# A nanobody against a DUF559 domain-containing protein, one substitution at a time

How does a binder grip a patch that is greasy and charged at once? The target, a DUF559 domain-containing protein, offers a surface where tryptophans W14, W15 and W22 sit beside L16, Y25 and M46, with arginines R26, R30 and R34 and the acidic D35 close by. A binder has to cover the oily part without stranding charges. Ours is a nanobody, which reaches the site mainly through its three CDR loops. Structures and outcomes alike are computed here; nobody has measured them at the bench. Residues are numbered sequentially along each chain, not by an antibody scheme.

Target sequence: MTTQVASNLHVPDWWLGSLPEWLVYRELARLGKRDGEHFTYQSPLMGGRIQRGGVIIDFLFYDPPDLAINVQGVYWHYGLGPEVIARDRIARAQLAGQGLTLIFIDEDDLMRNPRHYVEEALQYRDHSQMQE

Starting nanobody, our first working design: EVQLVESGGGLVQPGGSLRLSCAASGSIDYILVMAWYRQAPGKGRELVAGIYGSGNTNYADSVKGRFTISRDNAKNTLYLQMNSLRPEDTAVYYCAFLILSSSPGETYDYWGQGTLVTVSS

Predicted complex (target, then binder):
């Protein structure tokens, strides 16, 4: 099961962000979304960040409209504890008040089936642990 | 079927400047990322700077404020302006393009042959 997926999920030797971020970026490109045209990406490793209403965003979209996608580190409840979950739910609400839908994708889901979860996020569907 | 050729390397005194160029030729489907790497004698290859499709850039901490990456999309050419050069910047500099093929299951790394930059008094 995972051997073929792991082979397809190899990060190029010199990708400029994290592995989960590469998976989203690659699937967007495969789906015809173009960085700078349909969305913008800025890795925290680059020292700059996309922010809206005080919320840090991994991927901000122009098409589809009013969409932001963040990759969520899935280190079980202990790694993300109640404080992190509450913070991220507040962030979602803050962006919703500004007309921006924030969708989270869990790293584990992304590693397992990157195409599916990116396609779902592009349809404003959230399958992450942030859903209630 | 994509070839990258670097130019602009050479010998320069500390504090000096160089501008590296990397020209791509061949059939290019879609460029995802362009970057400069360097390899000093006896060391591993390290990222110097990268630029995404949007124009957003990334720099190694050691070069921030001194180096500027840029591109000319019409010419498929990548540049690195290197200012305030130091002896520790001495290395072979490589450009790299990450390209998505028209068959979307495949990405390819293309690397140039390298251009030597020597910074010494």
């Amino acid at each position: 099961m995972t051997t073929q997926v792991a082979s397809n999920l190899h990060v190029p030797d010199w990708w400029l962000g994290s592995l989960p971020e590469w998976l989203v970026y690659r699937e967007l490109a495969r789906l015809g979304k173009r960085d700078g045209e349909h969305f913008t990406y800025q890795s925290p490793l680059m020292g700059g960040r996309i922010q809206r209403g005080g919320v840090i965003i991994d991927f901000l979209f122009y098409d589809p409209p009013d969409l932001a996608i963040n990759v969520q580190g899935v280190y079980w409840h202990y790694g993300l504890g109640p404080e992190v979950i509450a913070r991220d739910r507040i962030a979602r609400a803050q962006l919703a008040g500004q007309g921006l839908t924030l969708i989270f994708i869990d790293e584990d889901d992304l590693m397992r089936n990157p195409r599916h979860y990116v396609e779902e996020a592009l349809q404003y569907r959230d399958h992450s642990q942030m859903q209630e | 079927e994509v070839q990258l050729v670097e130019s602009g390397g050479g010998l320069v005194q500390p504090g000096g400047s160089l501008r590296l160029s990397c020209a791509a030729s061949g059939s290019i489907d879609y460029i995802l990322v362009m970057a400069w790497y360097r390899q000093a004698p006896g060391k591993g290859r390290e990222l110097v700077a990268g630029i995404y499709g949007s124009g957003n850039t990334n720099y190694a901490d050691s070069v921030k404020g001194r180096f500027t990456i840029s591109r000319d999309n019409a010419k498929n050419t990548l540049y690195l302006q290197m200012n305030s050069l130091r002896p520790e910047d001495t290395a072979v500099y490589y450009c790299a393009f990450l390209i998505l093929s028209s068959s979307p299951g495949e990405t390819y790394d293309y690397w140039g042959q390298g251009t030597l930059v020597t910074v010494s008094s």

1. Tell me plainly whether Y52L/L98H is predicted to help or harm the binder's binding. It helps, plainly, so this mutant becomes the working design. In CDR2, binder Y52 touches target W15, L16, Y25, Y41 and M46 and hydrogen-bonds to the backbone of L16; L52 keeps only W15 and M46. In CDR3, L98 lies on P12, W14 and W22, while H98 keeps W22. Both positions lose contacts, so the local picture doesn't explain the gain. Elsewhere, binder D29 gains a salt bridge with target R34, and L32 reaches R26 and A29.

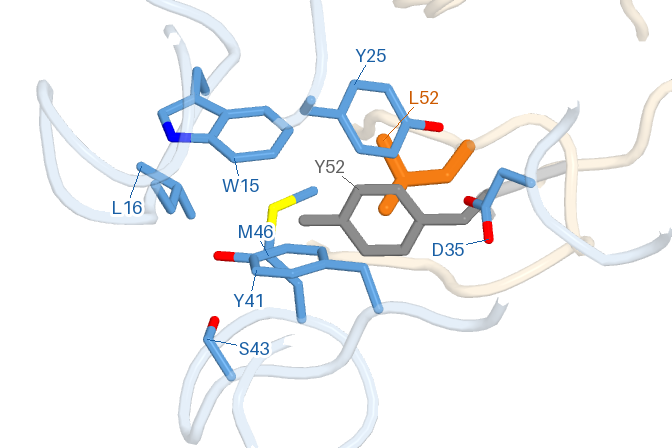
Close-up of Y52L, old side chain gray, new one orange, with target residues including W15, L16, Y25 and M46 in blue. The close-ups each come from a single predicted structure, whose polar contacts are dashed; the text counts only contacts that most of the models share.

2. Does T57V/N58D make the binder stick better to the target, by prediction? No, it makes modelled binding far worse, and the working design stays. Both residues are in CDR2. T57 hardly meets M46, and V57 has no steady contact. N58 rests on target L16; D58 instead hydrogen-bonds to S43 and lies against L45 and M46. The whole pose shifts, and the D29–R34 salt bridge goes. Perhaps a charged side chain is a poor fit beside L45 and M46, though the pair was tried together.

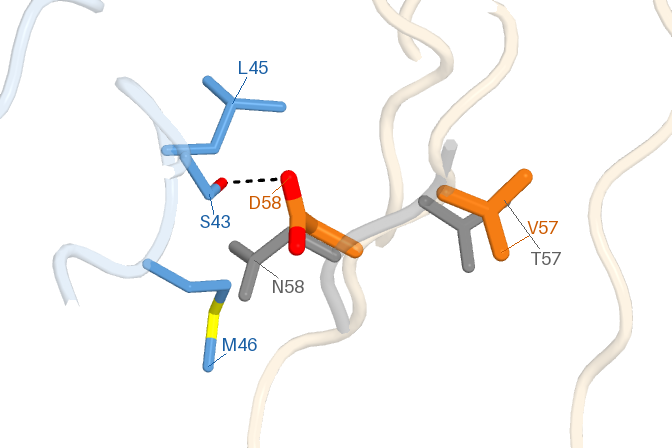
Close-up of T57V/N58D, the old binder laid onto the new pose, with target S43, L45 and M46.

3. In what direction, if any, would N56Y/H98V move predicted binding? No direction; it stays about where it was, and the working design is kept. In CDR2, N56 hydrogen-bonds to the backbone of target Y41. Y56 swaps that for hydrogen bonds to the backbone of M46 and G48, plus contact with Q42 and M46. In CDR3, H98 touches W22, and V98 touches P12 as well. Binder S54 loses a hydrogen bond to D35, so gains and losses may roughly cancel.

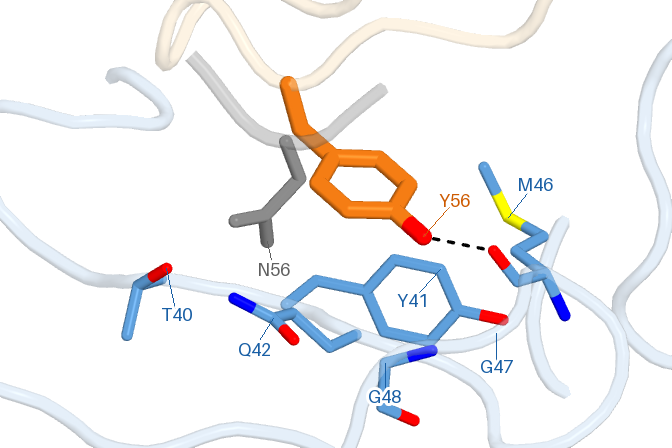
Close-up of N56Y, with target residues including Y41, Q42, M46 and G48.

4. Is the Y30R/H98V mutant predicted to bind the target worse? Yes, far worse, so it is set aside. In CDR1, Y30 lies on target A29 and R34. R30 still touches both and hydrogen-bonds to the backbone of A29, but it brings a positive charge close to R34, and the D29–R34 salt bridge disappears. Like charges repel, which probably hurts. V98 moves from W22 to W14; the same substitution sat in the neutral pair just before, though that doesn't fully clear it here.

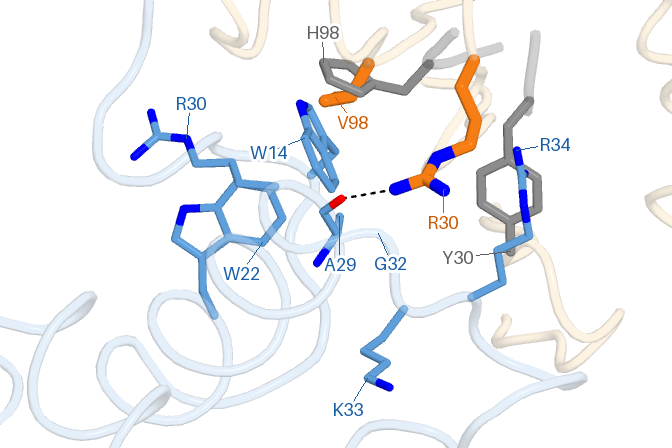
Close-up of Y30R/H98V, with target residues including W14, W22, A29 and R34.

5. Tell me plainly whether L32F/N58K is predicted to help or harm binding. It harms, and by a large margin; the working design is unchanged. In CDR1, L32 touches target Y25, R26 and A29, and the larger, aromatic F32 loses R26. In CDR2, K58 rests on L16 just as N58 does. The pose shifts, and binder Y37 loses its hydrogen bond to the backbone of W14. The extra bulk of F32 may not fit, but the added charge of K58 could equally be to blame.

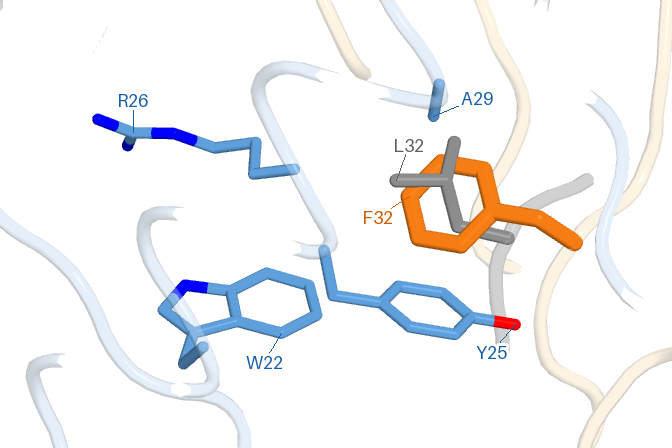
Close-up of L32F, with target W22, Y25, R26 and A29.

6. Does N56H make the binder stick better to the target, by prediction? No, modelled binding stays roughly level, and the working design carries on without it. N56 loses its hydrogen bond to the backbone of target Y41, and H56 finds Q42 instead, both touching it and hydrogen-bonding to it. One polar contact replaces another, which plausibly explains the level result. Two new polar links also appear elsewhere, binder R45 with D13 and binder D109 with H10, without a clear predicted benefit.

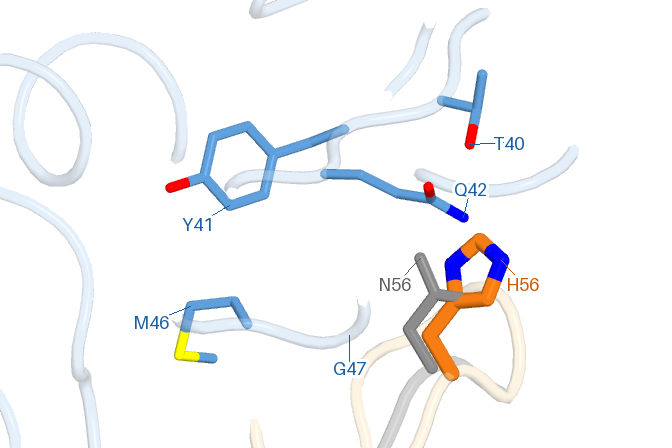
Close-up of N56H, with target residues including Y41, Q42 and M46.

7. In what direction, if any, would Y30N move predicted binding? Downward, and a long way, so Y30 stays. This substitution stands alone, so the fall belongs to it. Y30 covers target A29 and R34; N30 keeps only a hydrogen bond to R34. The pose shifts, the D29–R34 salt bridge is lost, and L32 lets go of R26 and A29. The likely reason is that a small polar side chain can't replace the broad contact of an aromatic ring.

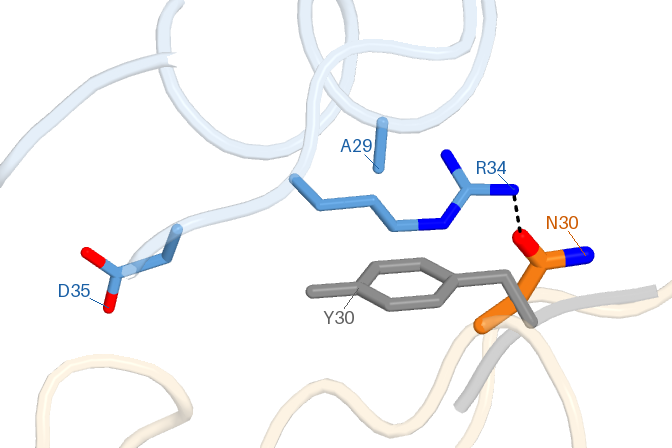
Close-up of Y30N, with target A29, R34 and D35.

8. Is the Y30F mutant predicted to bind the target worse? Yes, far worse, and the working design stands. This is the gentlest change possible here: the ring remains and only the hydroxyl goes. F30 even touches the same two target residues, A29 and R34. Yet the D29–R34 salt bridge vanishes, and L32 again loses R26 and A29. The hydroxyl seems to matter, but Y30 shows no hydrogen bond to the target, so the contacts don't say how.

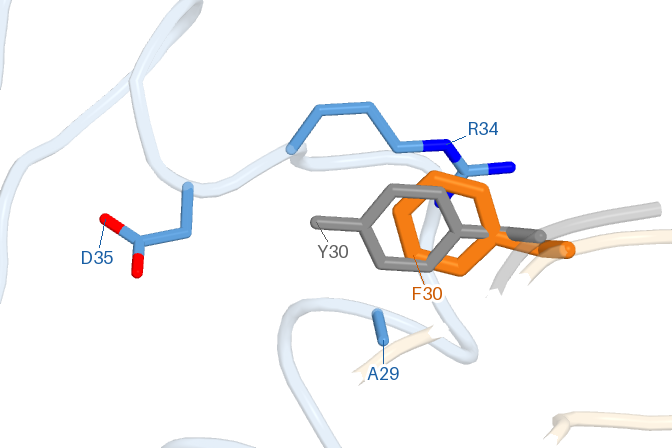
Close-up of Y30F, with target A29, R34 and D35.

9. Tell me plainly whether L52G/S54N is predicted to help or harm binding. It harms, heavily, and isn't carried forward. Both residues sit in CDR2. L52 covers target W15 and M46, whereas G52 has no steady contact at all. N54 keeps what S54 has, a hydrogen bond to D35 and contact with it. The missing hydrophobic side chain at 52 is the more visible loss, though the pair alone can't prove it is the cause.

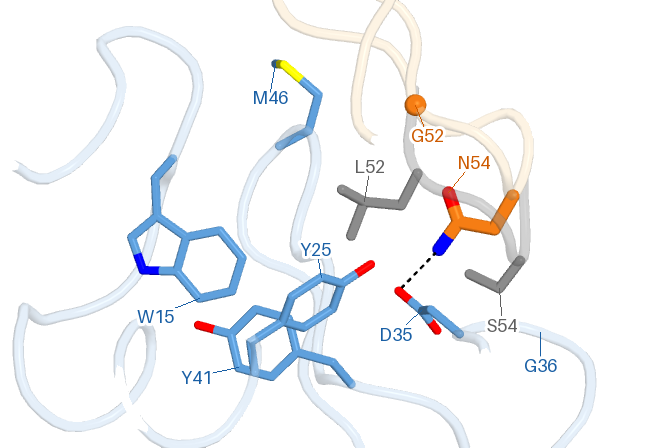
Close-up of L52G/S54N, with target residues including W15, D35, Y41 and M46.

10. Does S54R/L100Q make the binder stick better to the target, by prediction? No, modelled binding becomes far worse, and the working design remains. In CDR2, S54 hydrogen-bonds to target D35; in CDR3, L100 lies on R30. For the mutant, the modelling settles on no reliable placement of either new side chain, so there are no contacts to reason from. On charge alone, an arginine near D35 might look attractive, but the prediction doesn't bear that out for this pair.

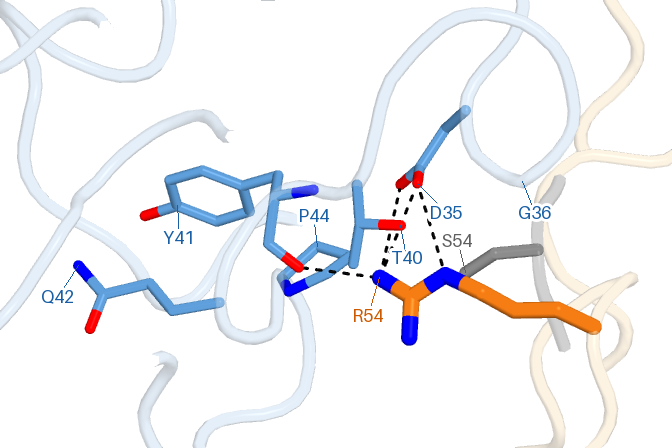
Close-up of S54R, with target residues including D35, Y41 and Q42.

11. In what direction, if any, would V33I/T57A move predicted binding? Upward, plainly, and the working design now carries both. In CDR1, V33 touches target W14 and W22; I33 touches those plus P12 and W15. In CDR2, T57 hardly meets M46, and A57 has no steady contact. The larger aliphatic side chain probably covers more of the tryptophan patch, although the two substitutions were never separated.

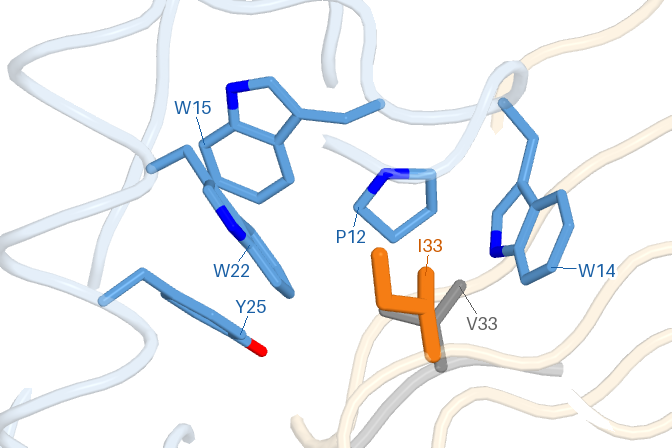
Close-up of V33I, with target residues including P12, W14, W15 and W22.

12. Is the L52G mutant predicted to bind the target worse? Yes, worse, so L52 stays. Here the glycine comes alone, and the loss is its own. L52 rests on target Y41 and M46, while G52 only grazes Y25 and D35. Neighboring G53 gains a backbone hydrogen bond to D35, and L47 reaches L16, but these don't make up the difference. Glycine has no side chain with which to cover a greasy surface, the probable reason.

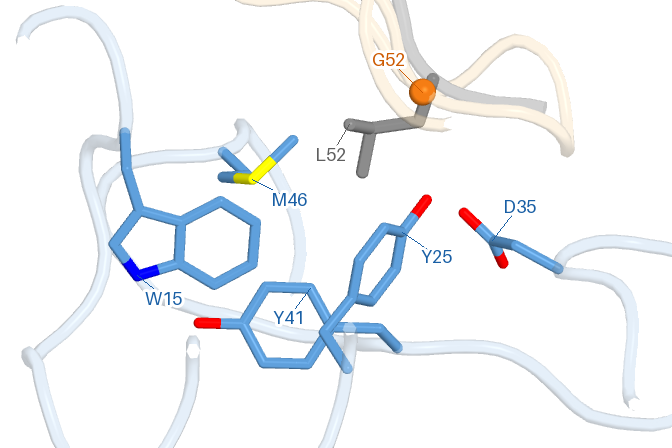
Close-up of L52G, with target residues including Y25, D35, Y41 and M46.

13. Tell me plainly whether D109W/Y110V is predicted to help or harm binding. It harms, and the working design is kept. Both lie in CDR3. D109 shares a backbone hydrogen bond with target V5, which W109 gives up for contact with P12 and W14. Y110 touches Q4, and V110 has no steady contact. The D29–R34 salt bridge also goes, and L32 loses W22 and R26. The new tryptophan's contacts may simply not repay these losses; which substitution costs more is unknown.

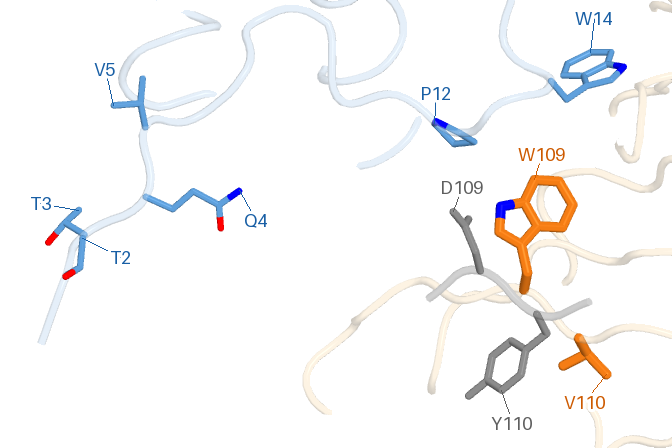
Close-up of D109W/Y110V, with target residues including Q4, V5, P12 and W14.

14. Does D29Y/L32M make the binder stick better to the target, by prediction? No, modelled binding stays about the same, and neither substitution is adopted. Both are in CDR1. Y29 gives up the salt bridge with target R34 and only brushes it. M32 touches the same four residues as L32, namely W22, Y25, R26 and A29, but without the backbone hydrogen bond to Y25. Methionine is also hydrophobic, which probably helps it stand in for leucine.

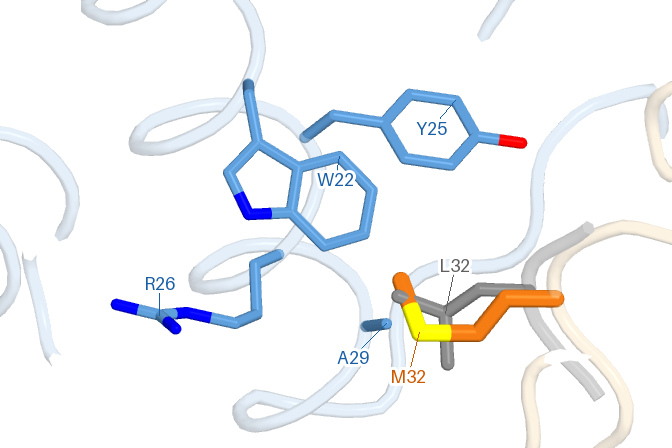
Close-up of L32M, with target W22, Y25, R26 and A29.

15. In what direction, if any, would N58W move predicted binding? Upward, plainly, and W58 joins the working design. It was tried alone, so the gain is its own. In CDR2, N58 and W58 touch the same target residues, L16 and M46, but a large aromatic side chain probably suits these hydrophobic partners better than a small polar one. L52 also reaches Y25, and the backbone of I33 hydrogen-bonds to W14. N56 loses its hydrogen bond to Y41, evidently an affordable price.

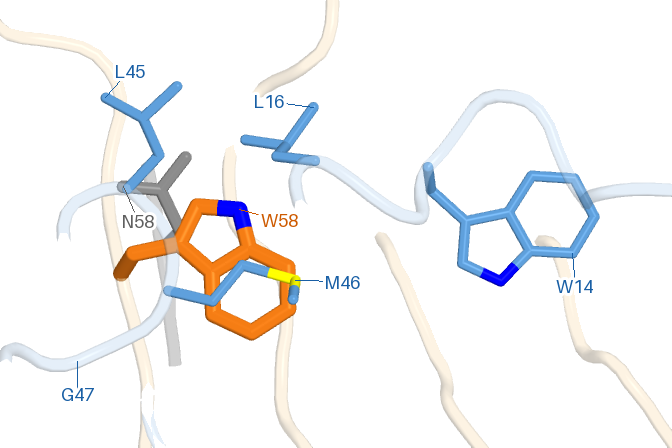
Close-up of N58W, with target residues including L16, L45 and M46.

16. Is the L32E mutant predicted to bind the target worse? Yes, worse, and L32 stays. L32 covers target W22, Y25, R26 and A29 and makes a backbone hydrogen bond to Y25; E32 only skims Y25 and A29. The pose shifts, and I33 loses W15 along with its hydrogen bond to W14. Two arginines nearby might seem to welcome a negative charge, but E32 makes no salt bridge with them. Losing the hydrophobic contact is the likelier problem.

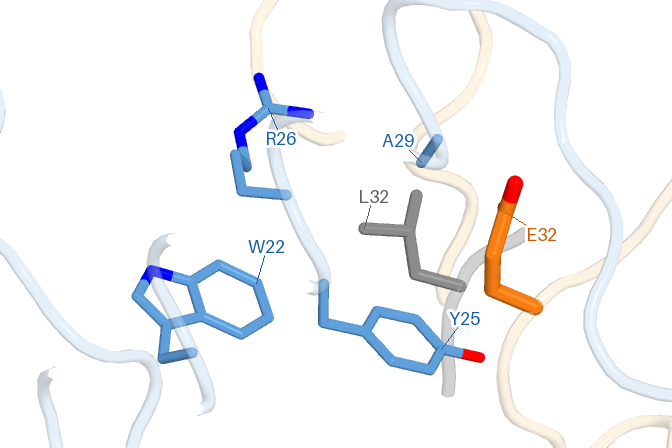
Close-up of L32E, with target W22, Y25, R26 and A29.

The best design overall is therefore the one from question 15. It carries Y52L, L98H, V33I, T57A and N58W, and is predicted to bind far better than the starting nanobody.

Final nanobody: EVQLVESGGGLVQPGGSLRLSCAASGSIDYILIMAWYRQAPGKGRELVAGILGSGNAWYADSVKGRFTISRDNAKNTLYLQMNSLRPEDTAVYYCAFHILSSSPGETYDYWGQGTLVTVSS

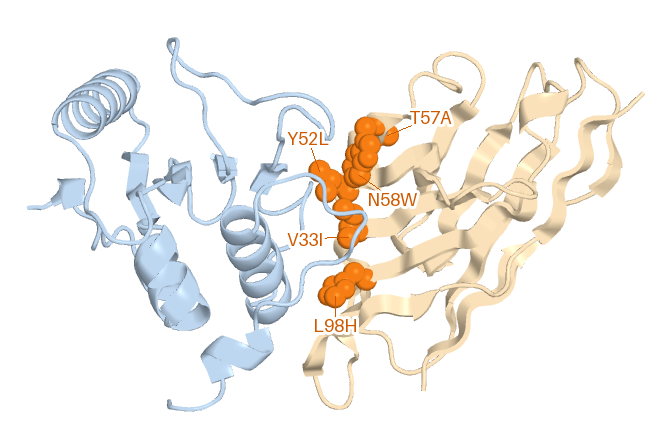
The whole final complex, target pale blue and binder pale orange, with the side chains that differ from the start as orange spheres.

What does this target want from a binder? The predictions favor hydrophobic side chains over the tryptophan patch and its surroundings. Position 32 wants a neutral aliphatic one: leucine serves, methionine passes in a pair, and glutamate costs binding. Position 33 seems to favor isoleucine, and position 52 needs a real side chain, with leucine preferred to glycine. Position 58 gains from tryptophan, while aspartate and lysine appear only in losing pairs.

Position 30 is the strictest. Keep tyrosine, since asparagine and even phenylalanine alone cost a great deal, and arginine fails in a pair beside R34. Position 56 is forgiving, and position 98 hasn't shown a clear preference between histidine and valine. S54, L100, D109 and Y110 are best left alone for now, because they were changed only in pairs that lost.

Avoid placing positive charge near R34 or trimming side chains that cover the greasy patch. Don't lean too hard on the D29–R34 salt bridge either: it disappears in many losing mutants, yet D29Y/L32M gives it up at no clear predicted cost.